Interviewer: The target is a plasmid replication/relaxation protein, with this sequence: MSSKKEIRRHREMTILSKLDKMGVLSRSQLQKIVGVQNVRTMNDILSSMGTYLNHTRMMENVYYLSKQGREYIGSTTIIKKTSQLEHKIMRNDMFIYYDYPTTWEQEKPFTITDGKTKEKTKIIADAFFTMDNAHYFIEVDCQQKMIANYRKIDQYIKLFPAYEKKFNVGCVLVFYTNSEFRQKKLLQYAEKNGLTIGVLSRRDLE

The starting minibinder is: MDVIEADVDVDLSSLRRPARFYAGDDRYLLYAFVVDLDGRRYFGFLLVRADGRASAPGVTRRRRGRRRIYRFRARLRRLR

This is the structural model for those sequences.
Amino acid sequence: MSSKKEIRRHREMTILSKLDKMGVLSRSQLQKIVGVQNVRTMNDILSSMGTYLNHTRMMENVYYLSKQGREYIGSTTIIKKTSQLEHKIMRNDMFIYYDYPTTWEQEKPFTITDGKTKEKTKIIADAFFTMDNAHYFIEVDCQQKMIANYRKIDQYIKLFPAYEKKFNVGCVLVFYTNSEFRQKKLLQYAEKNGLTIGVLSRRDLE
Amino acid sequence: MDVIEADVDVDLSSLRRPARFYAGDDRYLLYAFVVDLDGRRYFGFLLVRADGRASAPGVTRRRRGRRRIYRFRARLRRLR
Repeated sequence: MSSKKEIRRHREMTILSKLDKMGVLSRSQLQKIVGVQNVRTMNDILSSMGTYLNHTRMMENVYYLSKQGREYIGSTTIIKKTSQLEHKIMRNDMFIYYDYPTTWEQEKPFTITDGKTKEKTKIIADAFFTMDNAHYFIEVDCQQKMIANYRKIDQYIKLFPAYEKKFNVGCVLVFYTNSEFRQKKLLQYAEKNGLTIGVLSRRDLE
Repeated sequence: MDVIEADVDVDLSSLRRPARFYAGDDRYLLYAFVVDLDGRRYFGFLLVRADGRASAPGVTRRRRGRRRIYRFRARLRRLR
């Protein structure tokens, strides 16, 4: 049987590995990932790892690897821009919501070639994963202009027919937004233009 | 365009987490699925009310133990 020390060590390595993969995670996201329900217990674990972790305060503490943490696990990934923390936290909510897909990729590029004009357009999905019978494209709507979201939808309308033909799969576009108003607008725009999409808000995750 | 309509049975227990979808003020779960009809693969969507009730006319729900099977007229897009 594993000792309490071995269980704690395993949990700590899981935390370090996930922070390396996901970039930044909140305390509540870490609780879900490691299965710790008690907030005080989670805070004690994270505090004991202080050498390996940096944190900053948003609605709650969010954590990312320190230099020592990166060196300990052999990672070269550095969080360079604090303005992107909310976007990454929201993206990682989708990783958790979809039950930690093993095929999860972040910042995945796709190239769209117009069959008539031969014009090439690049789209970068905030996240991508595969699930059984479909390929999922995740777009996080944090604070960008709605016109940018609409342009993304237009691009996916062009991408999906070629992608489905090439890979013989269905495509699912999911937006995650922090506003129910924007959620409704995204759904309306996609419907008007003939694309079935999913849109999640923070309320949908509660 | 290779779009057809067909009656399908979908077992939700074989599908993973859906995306969310709104229709009016109602909340729905959006499931993506693939079905084989006459040796051809088709892709479709199923909308289910978030409260677990059948969500559209012509949709019937049958429970057998923990399985929930939805029979409905689906709009299917042919793959390949």

Designer: Every structure here, and every gain, loss or lack of change, is computed rather than measured.

Interviewer: The first step makes A32Y and R41Q in the binder. What do the original residues touch?

Designer: Ala32 only grazes the target's Tyr136 and Val172, while Arg41, on the next strand, hydrogen-bonds to the backbone of target Asn168. With both replaced, predicted binding is greatly reduced, and the binder cannot be placed reliably. Tyrosine may be too bulky, or the arginine's bond may be missed, but the two effects cannot be separated.

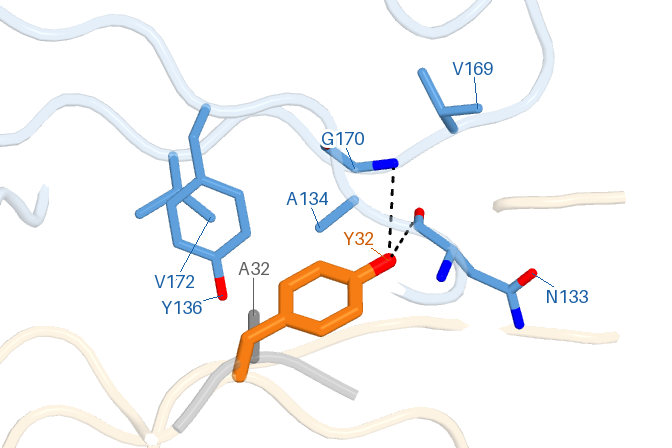
A32Y is shown with the old side chain gray, the new one orange, and target residues including Tyr136, Val169 and Val172 blue. Dashes in these pictures mark polar contacts in a single prediction; the text goes by what most predictions agree on, which may be fewer bonds.

Interviewer: What about L15I with R77Y?

Designer: The binder's Leu15 sits in a loop without steady target contact, and its Arg77, on strand 6, just brushes target Glu164. This variant is expected to be a much weaker binder. No dependable bound arrangement emerges, and such sparse original contacts don't explain why. The starting design remains the current lead.

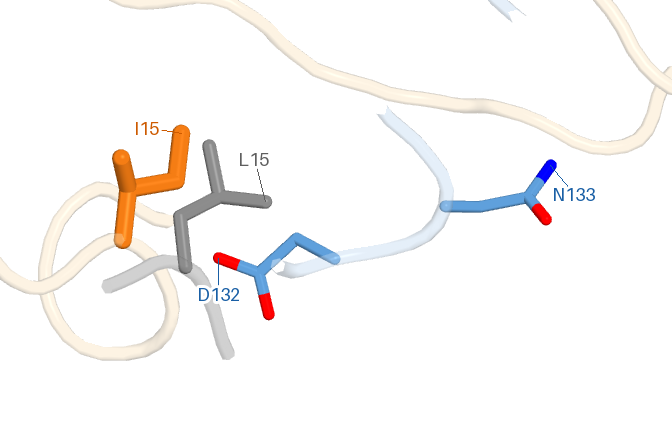
L15I is shown with the target's Asp132 and Asn133.

Interviewer: How does P18A fare?

Designer: Pro18, on binder strand 2, hydrogen-bonds through its backbone to target Tyr97. The replacement is predicted to boost binding greatly, and this design becomes the current lead. Ala18 makes a backbone hydrogen bond to target Tyr98 and rests against Tyr136. The backbone of binder Arg20 now bonds to target Tyr97, and binder Asp2 gains a salt bridge with target Lys165, although some packing around position 18 is lost. Proline lacks an amide hydrogen and restricts the backbone, so alanine probably lets the strand settle into a better bonding geometry.

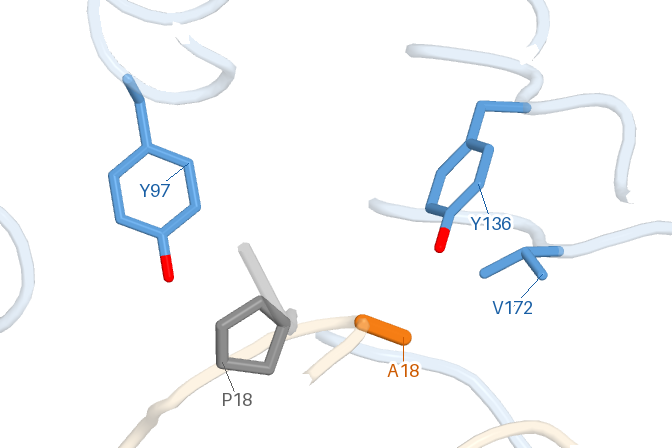
P18A appears with the target's Tyr97, Tyr136 and Val172.

Interviewer: What happens with L79I?

Designer: Leu79, on binder strand 6, lies against the target's Glu164, Asn168 and Val169. Predicted binding is essentially unchanged, so leucine stays. Isoleucine touches the same residues, suggesting that a similar hydrophobic side chain can serve. Elsewhere, binder Val34 gains contact with target Asn133, while binder Arg41 stops hydrogen-bonding to Asn168.

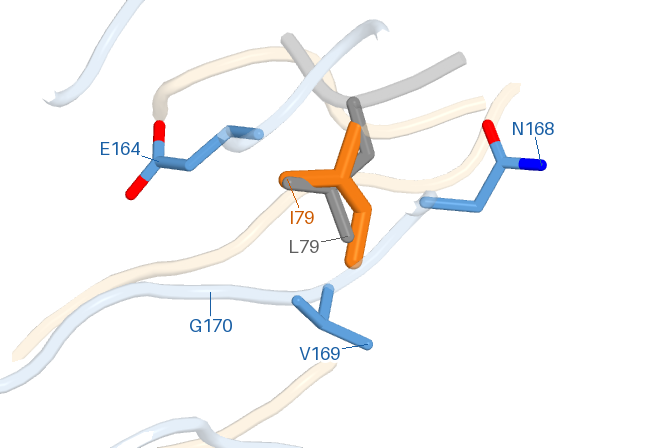
L79I is drawn with the target's Glu164, Asn168 and Val169.

Interviewer: And R80Q, at the binder's C-terminus?

Designer: Arg80 leans on target Asn168 and hydrogen-bonds to it through its own backbone. Computed binding stays about level, and the replacement is not kept. Glutamine still touches Asn168 but loses the bond, which suggests that neither that bond nor the positive charge is essential.

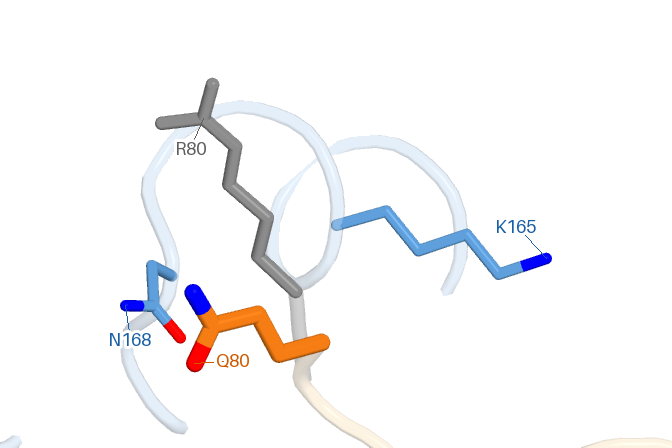
R80Q is shown beside the target's Lys165 and Asn168.

Interviewer: The next step pairs A19R with F45I. What follows?

Designer: Binder Ala19 has only a glancing contact with target Tyr97 and Tyr98, and Phe45, on binder strand 4, covers target Val172 and Thr196. Predicted affinity decreases sharply. The binder shifts, with Arg19 lying against target Tyr98 and Met131, Ile45 keeping only Thr196, and Ala18 losing its backbone bond to Tyr98. Making room for arginine may displace the strand, though the isoleucine could also contribute.

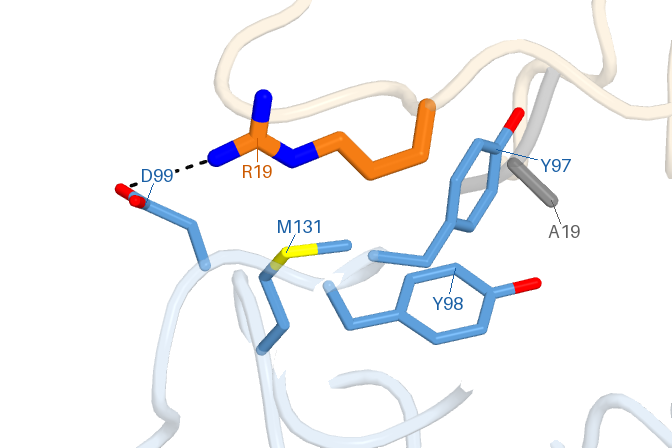
A19R is shown with the target's Tyr97, Tyr98 and Met131, the old binder laid onto the new pose.

Interviewer: What do A18I and L79N do together?

Designer: Binder Ala18 has its bond to target Tyr98 and its contact with Tyr136, while binder Leu79 meets target Glu164, Asn168 and Val169. Computed binding goes down steeply, leaving no trustworthy model of the complex. Branched isoleucine might crowd the space alanine fits, and polar asparagine might be a poor substitute for leucine. Either could be responsible.

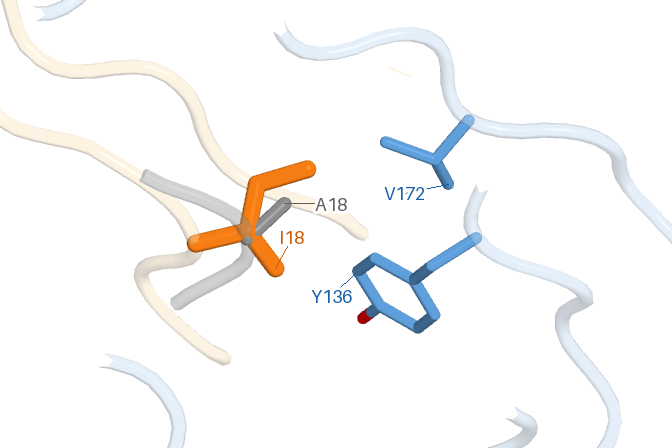
A18I appears with the target's Tyr136 and Val172.

Interviewer: And when L79N comes with Y22Q?

Designer: Tyr22, on binder strand 2, makes backbone hydrogen bonds to target Gln183 and Asp204 and rests on Arg203; Leu79 sits as before. The pair is predicted to diminish binding greatly. Gln22 keeps the tyrosine's partners, whereas Asn79 hydrogen-bonds to target Asn168 but gives up Glu164 and Val169. Binder Asp2 also loses its salt bridge. That points toward position 79 without isolating it.

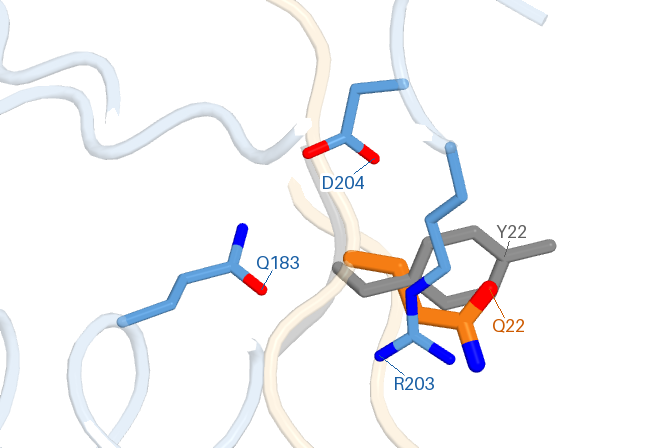
Y22Q is drawn with the target's Gln183, Arg203 and Asp204.

Interviewer: What about L79R alone?

Designer: This exchanges the leucine lying on target Glu164, Asn168 and Val169 for a long, charged side chain. Predicted binding is greatly reduced, and the binder's position becomes uncertain. Despite the nearby glutamate, the site seems to prefer a compact hydrophobic group, which also fits the isoleucine and asparagine results.

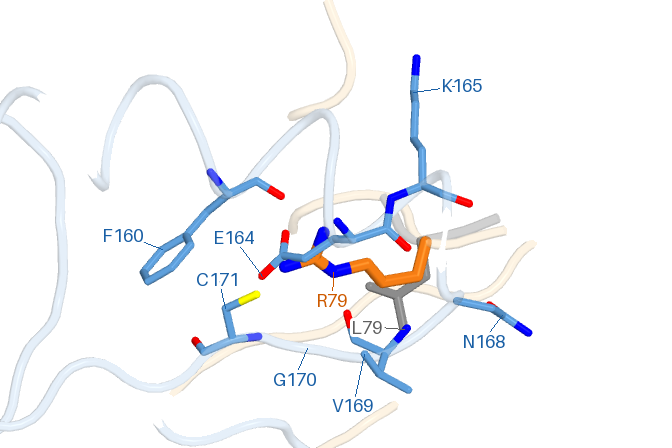
L79R is shown with target residues including Glu164, Lys165, Asn168 and Val169, the variant laid onto the earlier design's pose.

Interviewer: How do F45Q and R80S turn out?

Designer: Binder Phe45 covers target Val172 and Thr196, and binder Arg80 touches and bonds to target Asn168. Predicted affinity increases, and both replacements enter the current lead. Gln45 stays against Thr196 and hydrogen-bonds to its backbone, while Ser80 hardly reaches Asn168. Binder Leu47 and Arg77 gain packing against target Thr196 and Glu164, respectively, though some other contacts go. An amide satisfying an exposed backbone group is a plausible reason, but neither replacement can be credited alone.

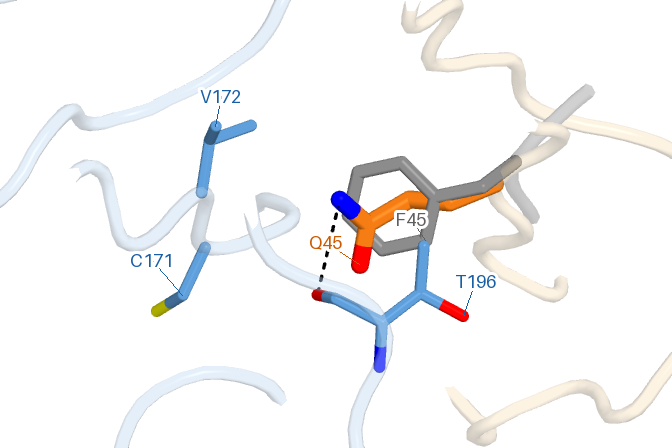
F45Q appears with the target's Cys171, Val172 and Thr196.

Interviewer: What comes of R17P with Q45L?

Designer: Arg17, in a binder loop, only skims target Met131, and Gln45 has its bond to the Thr196 backbone. Predicted binding is about unchanged, so neither replacement is kept. Pro17 remains marginal to the interface, and Leu45 touches Thr196 without the hydrogen bond. That bond may therefore be dispensable.

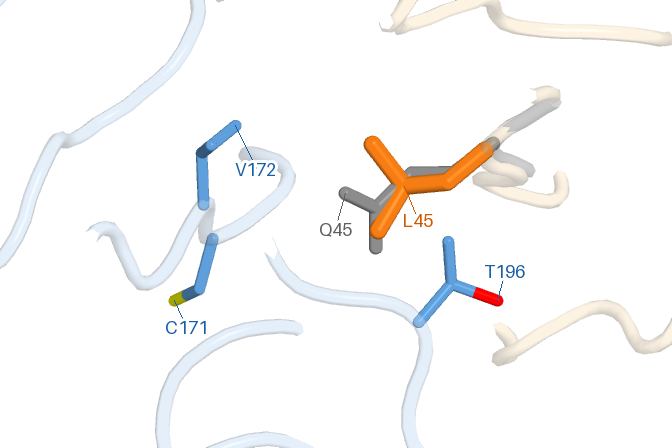
Q45L is shown with the target's Cys171, Val172 and Thr196.

Interviewer: And A23L?

Designer: Ala23, on binder strand 2, scarcely reaches target Leu187. Computed binding holds roughly steady, and alanine stays. Leucine meets target Gln183 and Lys184, and binder Gly24 gains a backbone bond to target Glu180, but binder Leu47 leaves Thr196. The gains and the loss may offset each other.

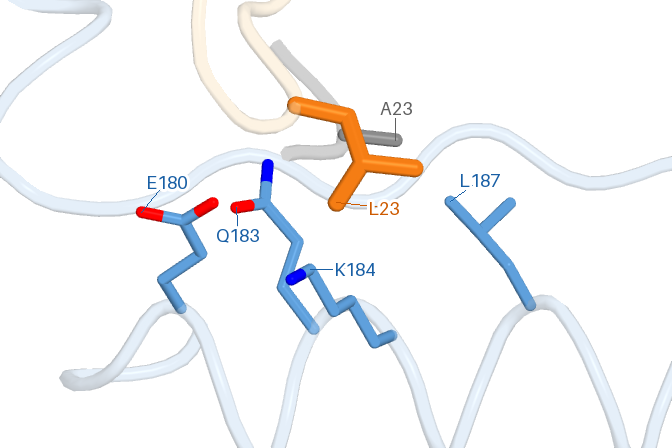
A23L is drawn with the target's Glu180, Gln183, Lys184 and Leu187.

Interviewer: What does A18P do in this background?

Designer: It restores the starting residue where alanine bonds to target Tyr98 and touches Tyr136. The result is expected to be a far weaker binder. Proline bonds to target Tyr97 instead, and the Tyr136 contact disappears, as does binder Leu47's contact with Thr196. This supports the idea that proline's backbone suits this stretch poorly.

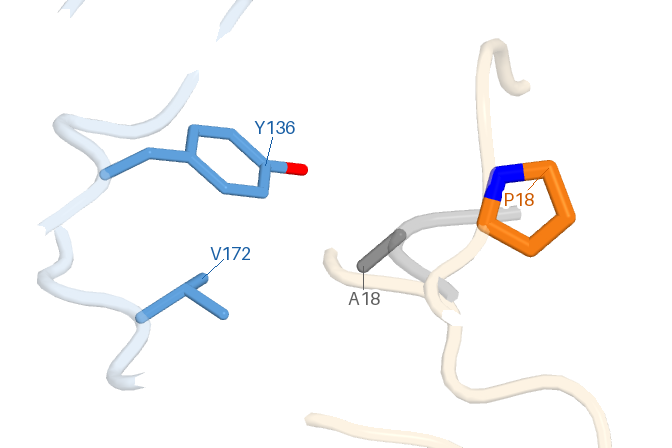
A18P appears beside the target's Tyr136 and Val172.

Interviewer: How about F21L?

Designer: Phe21, on binder strand 2, lies across the target's Leu187, Gly198, Val199, Leu200 and Asp204. Predicted affinity decreases greatly. Leucine retains only Leu187 and Val199. Being hydrophobic is apparently not enough here, and the broad, flat ring probably fills a surface that leucine cannot span.

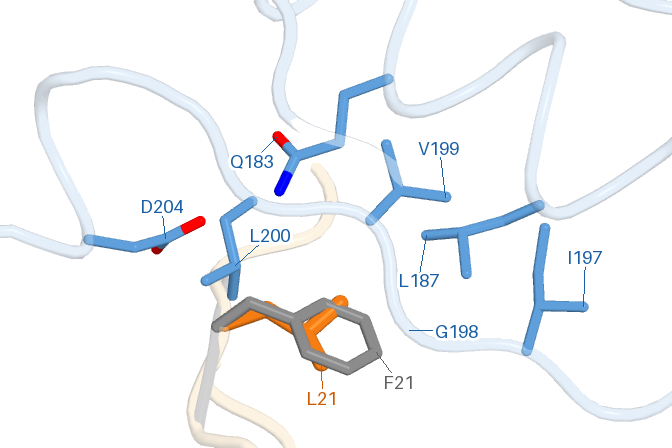
F21L is shown with target residues including Leu187, Gly198, Val199, Leu200 and Asp204.

Interviewer: What is the effect of R75T?

Designer: Arg75, on binder strand 6, rests against target Gly194. Predicted binding is effectively unchanged, and the current lead stands. The shorter threonine has no lasting target contact, so this touch on a target loop probably contributes little.

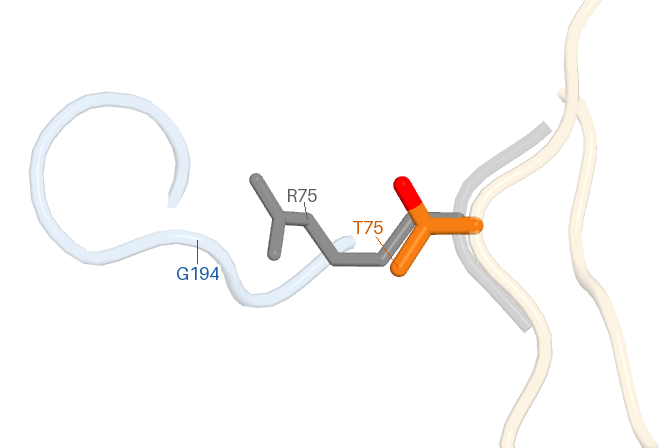
R75T is drawn with the target's Gly194.

Interviewer: And R27A combined with Q45L?

Designer: Arg27, on binder strand 3, has no steady target contact in the current lead, while Gln45 bonds to target Thr196. Computed binding goes down. Ala27 likewise makes no steady contact, Leu45 touches Thr196 without the bond, and binder Leu47 loses its contact there. Since Q45L is tolerated alongside R17P, suspicion falls on R27A, but the contacts don't explain its role.

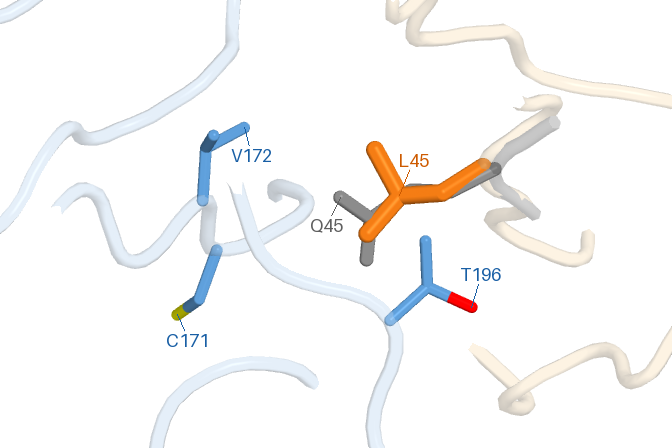
Q45L appears with the target's Cys171, Val172 and Thr196.

Interviewer: What if Q45L accompanies A23L?

Designer: Binder Ala23 brushes target Leu187, and Gln45 again starts out bonded to target Thr196. Predicted affinity stays about the same, so neither is carried forward. Leu23 lies against target Lys184 and Leu187, and Leu45 against Thr196, which binder Leu47 no longer touches. Extra hydrophobic bulk at these positions seems to bring no net gain.

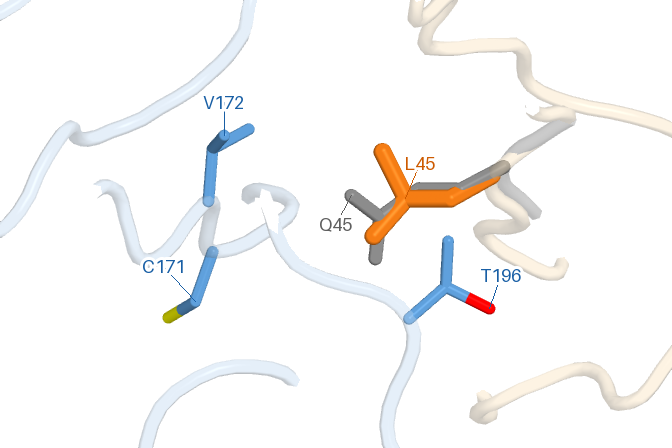
Q45L is drawn beside the target's Cys171, Val172 and Thr196.

Interviewer: Which design comes out best overall?

Designer: The one carrying P18A, F45Q and R80S. Its predicted binding is greatly improved over the start, and its interface is modelled with confidence. Its sequence is: MDVIEADVDVDLSSLRRAARFYAGDDRYLLYAFVVDLDGRRYFGQLLVRADGRASAPGVTRRRRGRRRIYRFRARLRRLS

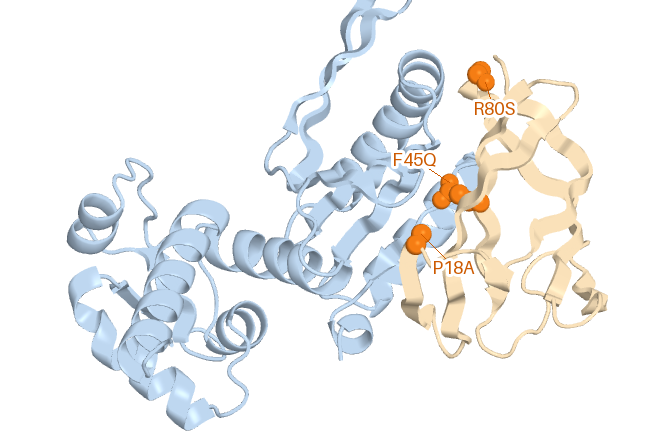
The whole final complex is shown with the target pale blue, the binder pale orange, and side chains that differ from the start as orange spheres.

Interviewer: So what does this target want from a binder?

Designer: The predictions favor a strand whose backbone, at binder positions 18, 20 and 22, hydrogen-bonds to the target's Tyr98, Tyr97, Gln183 and Asp204. Along it, they favor a small alanine at 18, against target Tyr136, and phenylalanine at 21, spanning target Leu187 and Gly198 through Leu200. On strand 6, binder position 79 does best with leucine or isoleucine against target Glu164 and Val169. Position 45 accepts glutamine or leucine against target Thr196, and binder positions 23, 75 and 80 appear forgiving.

The clearest things to avoid in the binder are proline at 18, shrinking the ring at 21 to leucine, and arginine at 79. Larger residues at 18, 19 or 32, asparagine at 79, and removal of Arg27 also accompany reduced predicted binding, as does L15I with R77Y, but those warnings come only from paired replacements.